Substitutions in a minibinder against a tail fiber assembly protein

The target is a tail fiber assembly protein from Enterobacteriaceae, or possibly one domain of it: MVNIKNFTPGNPKTPEQLELANKHRVLFLFSEDGQEWYEAQKQFAADTIKFSYDSDGVIRSISRDVSALWPVNMSVAEVADTTANREWISAAAGGLMVRTL

The starting binder has 92 residues: DKKWPEEIEIIVEPYGLGKKVFTFNSKSGSKEKREKYLKEYLDNLRDMFKQNIFKIKIIRRSNSEELKKIAEEIKKFIEENYGDIIESIKIE

At the site, the binder's second strand runs along target S61, I62 and A68 and reaches S90. Its first helix crosses target R60 and covers a nonpolar patch formed by target P9, L27, W70 and V72. All structures and binding outcomes here are computed, not measured.

Each design is compared with its parent, the best design so far, beginning with the starting binder. Target residues are labelled as such, and all others are the binder's.

N44V/Q51A changes a helix residue resting on target V72 and a loop residue hydrogen-bonded to target R25. The pair is predicted to diminish binding, and no reliable complex emerges. Alanine cannot make the glutamine's side-chain bond, which may contribute.

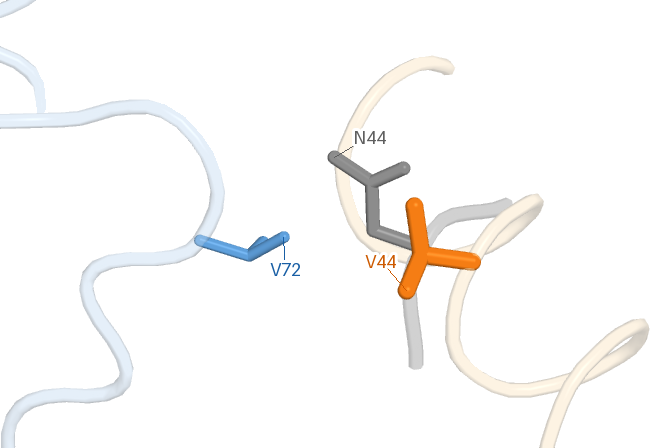
N44V beside target V72, with the old side chain gray, the new one orange and target residues blue. Dashes in these pictures mark polar contacts in a single prediction; the text goes by what most predictions agree on, which may be fewer bonds.

P5V/M48L replaces a loop proline against target S90 and a helix methionine touching target P9, L27 and W70. This is a poorer predicted binder, with uncertain placement. Valine may loosen the loop, or branched leucine may fit the patch less well than flexible methionine.

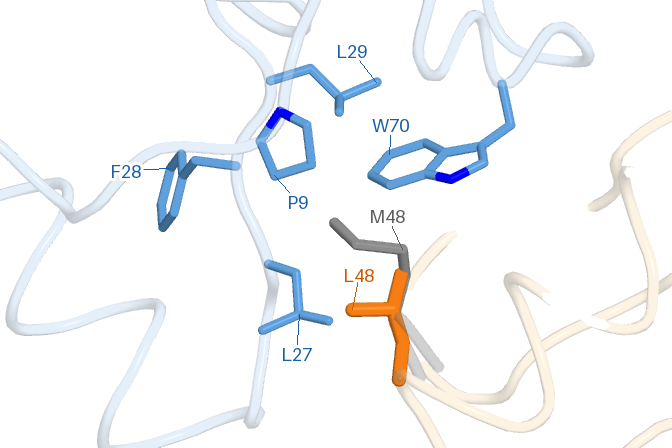
M48L with target P9, L27 and W70.

K19L/K20I removes two lysines at the entry to the second strand, both grazing target S67 and A68, with K20 also near target W70. Predicted binding diminishes. There is no dependable model of the complex, and such faint original contacts do not explain the loss.

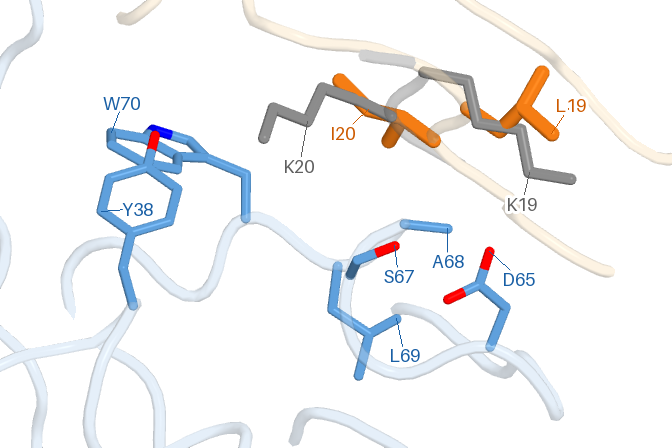
K19L and K20I near target S67, A68 and W70.

N25W/E40K alters a strand asparagine bonded to the backbone of target S90 and a helix glutamate salt-bridged to target R60. The design is a poorer predicted binder and finds no convincing position. Lysine probably repels the arginine, and tryptophan may be too bulky.

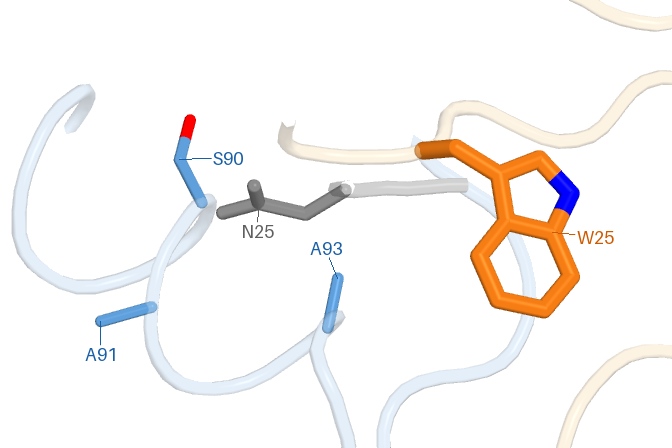
N25W with target S90, A91 and A93.

E6L/N25I changes a loop residue with no lasting target contact and the same asparagine. This is predicted to diminish binding, leaving the new contacts unresolved. Isoleucine has no polar group to offer the backbone of target S90, a plausible cost.

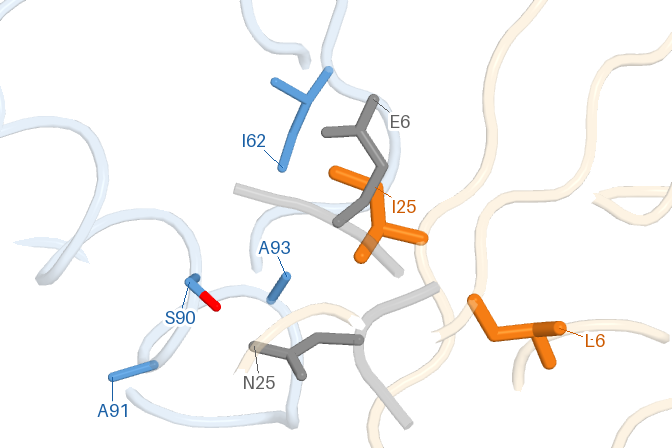
E6L and N25I with target I62, S90 and A93.

T23S/Y37D replaces a strand threonine that touches and hydrogen-bonds to target I62, and a helix tyrosine lying on target V58 and R60. Predicted binding diminishes, with no trustworthy arrangement of the chains. Both smaller side chains probably give up useful packing.

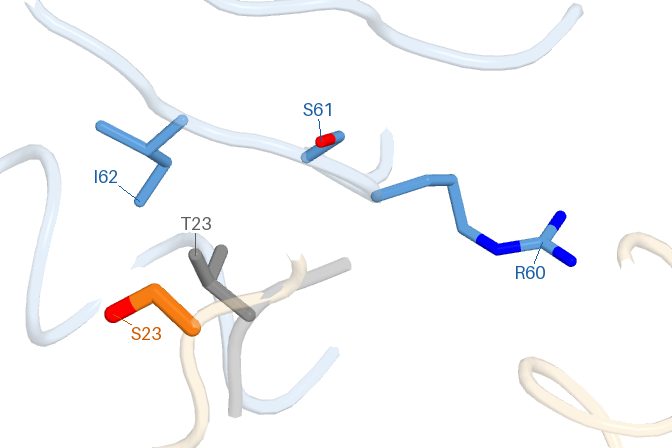
T23S beside target R60, S61 and I62.

K20R/Y37F keeps the charge near target W70 and the ring over target V58 and R60. It is a poorer predicted binder that cannot be placed reliably. The parent's contacts offer no clear reason, and the starting binder remains the parent.

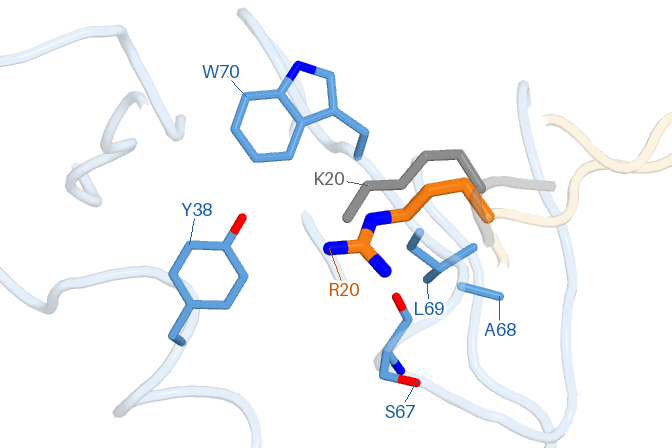
K20R with target S67, A68 and W70.

E7I/L17F changes a first-strand residue and a loop residue, neither in steady contact with the target. The pair is predicted to boost binding greatly, and this design becomes the parent. I7 now rests on target S90, and F17 on target H24 and V26. M48 gains a backbone hydrogen bond with target L27, and F49 reaches target V26. Added nonpolar contact at two separate spots may steady the whole interface.

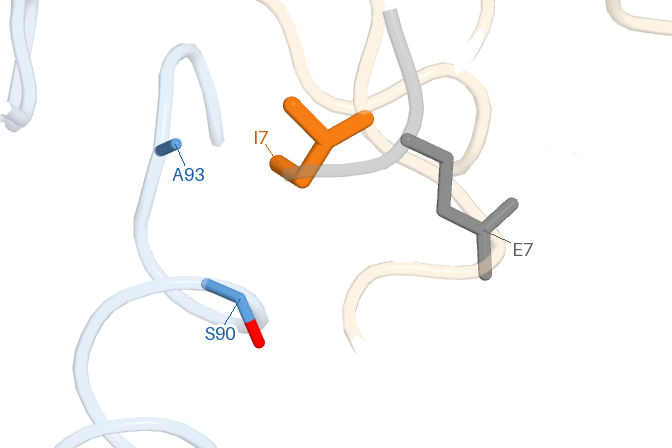
E7I with target S90 and A93.

F22A/S28A trims a strand ring lying against target R60 and a serine skimming the target's loop around G94. The result is a poorer predicted binder. A28 settles on target G94, but A22 hardly reaches target R60, the E40 salt bridge disappears and M48 leaves target L29. The ring may have helped position the arginine in this parent.

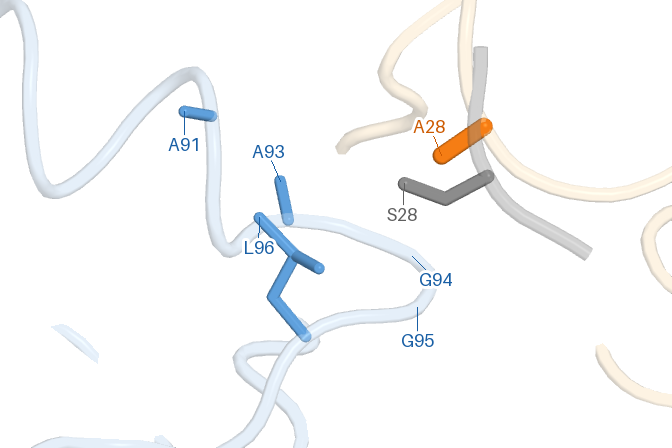
S28A near target A91, A93 and G94.

N25H/Y37V changes the asparagine bonded to target S90 and the tyrosine on target V58 and R60. Predicted binding is essentially unchanged, so the parent stays. The binder shifts, with H25 against target A93 and G94, and V37 against target R60. New contacts, including an N44 hydrogen bond to target W70, may offset those lost at positions 7, 21 and 25.

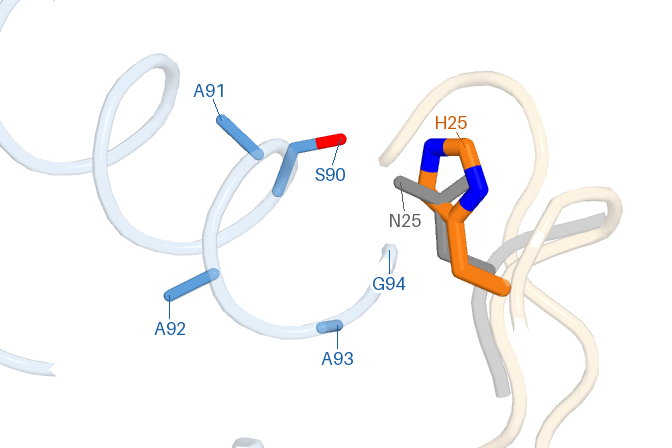
N25H with target S90, A93 and G94.

G29S/D47E alters a loop glycine just touching target G94 and a helix aspartate just touching target L27. This better predicted binder becomes the parent. S29 sits against target G94, while E47 makes no steady contact. S28 gains a hydrogen bond to the backbone of target A91, and Y41 one to target R60, although F17, K20 and F22 lose contacts. Serine may help by ordering the loop, but its effect cannot be separated from that of E47.

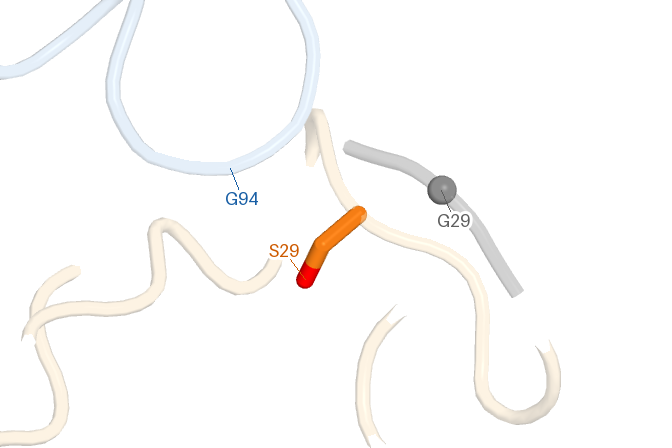
G29S beside target G94.

V21I/S29N enlarges a strand valine whose backbone bonds to target S61 and A68, and the serine on target G94. Predicted binding diminishes sharply. N29 bonds to the backbone of target G94, but position 21 loses its bond to target S61, S28 its bond to target A93, and Y41 its hold on target R60. Extra bulk at either site may push neighbors out of alignment.

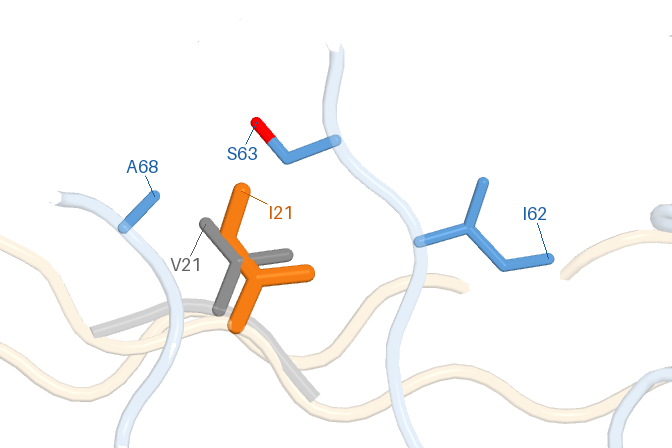
V21I with target I62, S63 and A68.

K20W/S28H replaces a lysine now resting on target W70 and the serine bonded to the backbone of target A91 and A93. The design is a poorer predicted binder. W20 touches target A68 and W70, and H28 touches target A91 and L96, but the serine's bonds vanish and L45 leaves target W70. The new packing apparently does not repay these losses.

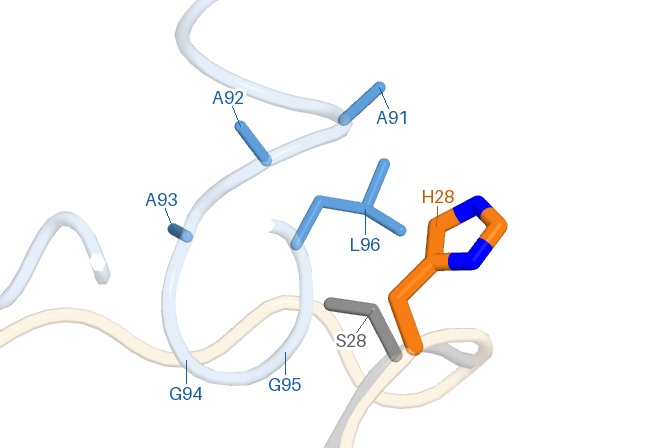
S28H with target A91, A93 and L96.

D1F/N44I changes the free N-terminal residue and an asparagine that, in this parent, bonds to target W70 and touches target V72. This is predicted to diminish binding. F1 reaches target I49, I62, R64 and R86, while I44 keeps only the contact with target V72. Hydrogen bonds lost at positions 21, 41 and 44 may outweigh the added surface.

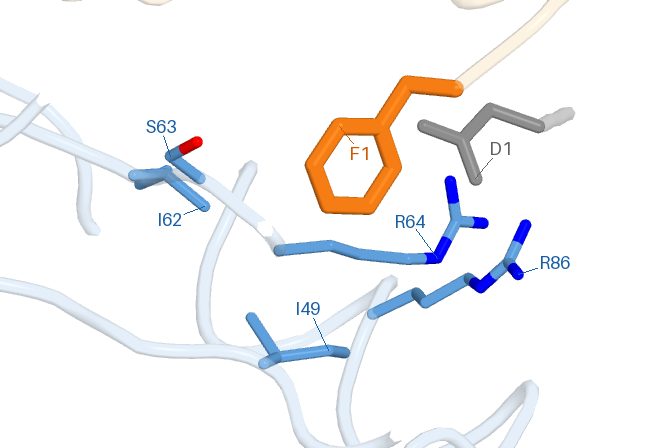
D1F among target I49, I62, R64 and R86.

F24E/S28G swaps a strand phenylalanine grazing target A93 and the serine bonded to target A91 and A93. The result is a far poorer predicted binder, with no credible bound arrangement. Glycine removes the hydroxyl and may loosen the loop, while a charge in place of the ring could disturb the binder's own fold.

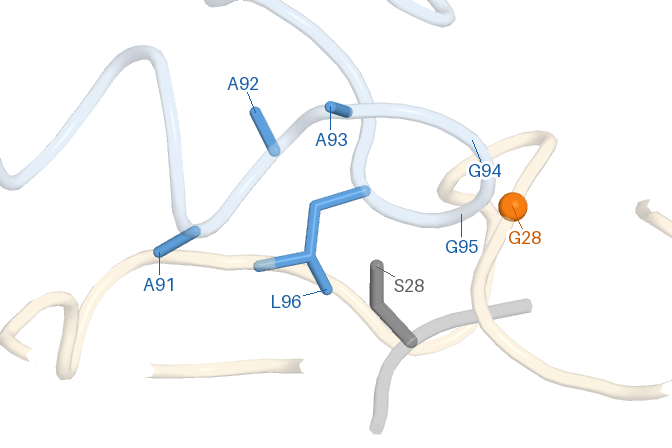
S28G beside target A91, A93 and G94.

K20I/Y41D changes the lysine on target W70 and a helix tyrosine that bonds to target R60 and touches target M74. The pair is predicted to boost binding and is carried forward. I20 stays on target W70, and D41 joins E40 in salt-bridging target R60, although N44 loses its bond to target W70. A nonpolar chain beside tryptophan and an acid beside arginine both seem well matched. K20I also appeared in a poorer design, so its companion substitution or its parent probably matters.

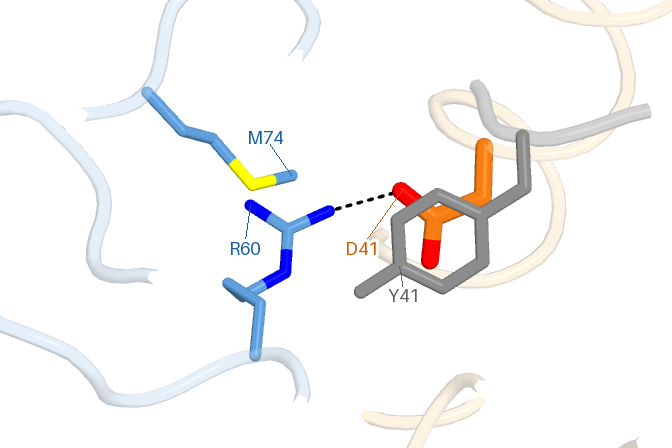
Y41D with target R60 and M74.

M48F/Q51E alters the methionine nestled among target P9, L27, L29, W70 and V72, and the glutamine bonded to target R25. Predicted binding diminishes. F48 touches target V26, L27 and W70 but misses the rest of the patch, and positions 48 and 50 lose their backbone bonds to the target. E51 only brushes target R25 despite its opposite charge. The rigid ring may displace this stretch of the binder.

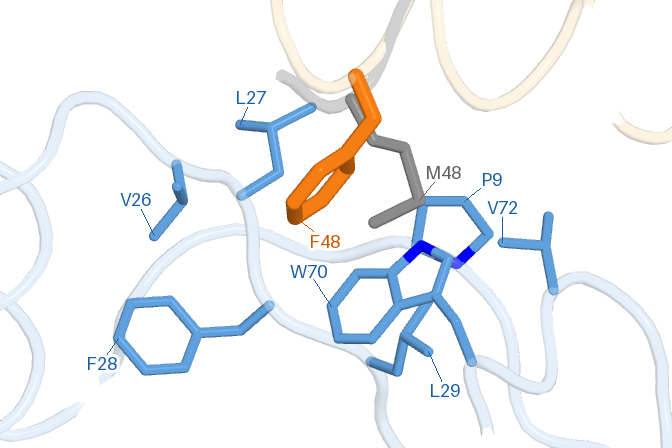
M48F among target P9, L27, L29, W70 and V72.

K2E/Q51N reverses a positive charge close to target R86 and shortens the glutamine bonded to target R25. Predicted binding is about the same, and the parent is kept. E2 forms salt bridges with target R64 and R86 but sits near the negative target D81. N51 loses contact, L45 leaves target W70, and M48 loses its backbone bond to target L27, so gains and losses may cancel.

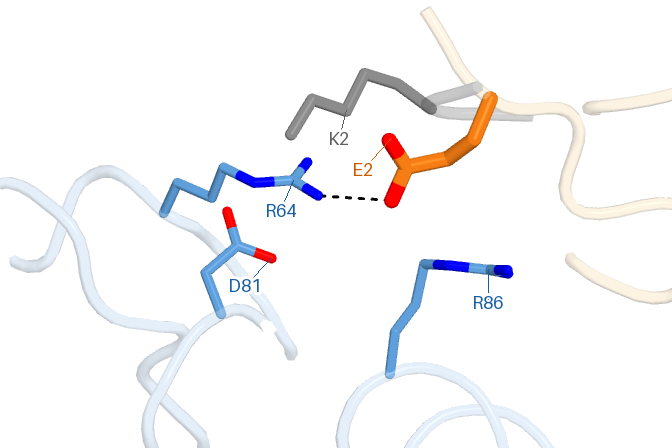
K2E with target R64, D81 and R86.

The best design overall carries E7I/L17F/K20I/G29S/Y41D/D47E and is a far better predicted binder than the start: DKKWPEIIEIIVEPYGFGKIVFTFNSKSSSKEKREKYLKEDLDNLREMFKQNIFKIKIIRRSNSEELKKIAEEIKKFIEENYGDIIESIKIE

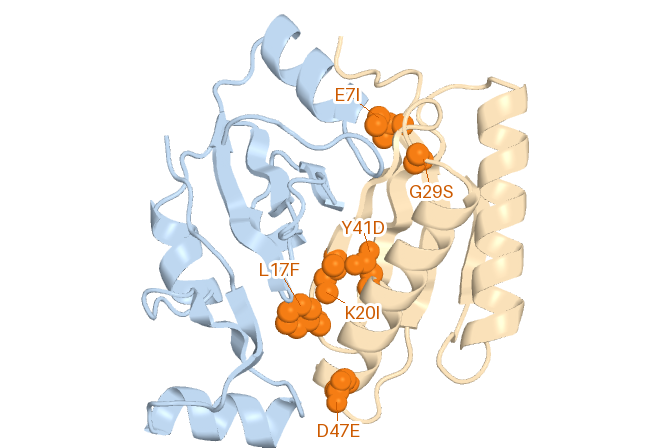
The final complex, with the target pale blue, the binder pale orange and the substituted side chains as orange spheres.

Because the substitutions come in pairs, preferences at single positions are inferences. The predictions favor nonpolar cover around target W70 from F17, I20, L45, M48 and F49, with flexible methionine at 48 reaching target P9, L27 and L29. They also favor W4 and I7 against target S90, the acids E40 and D41 alongside Y37 at target R60, and glutamine at 51 for target R25. V21, T23 and N25 hold the strand through hydrogen bonds, while small serines at 28 and 29 suit the target's backbone from A91 to G94.

The predictions disfavor designs that remove the hydroxyl at 28, replace M48 with leucine or phenylalanine, enlarge 21 and 29 together, or put an acid at 24 or a base at 40. New contacts tend to bring no predicted gain when they cost the hydrogen bonds along the strand and its neighboring loop.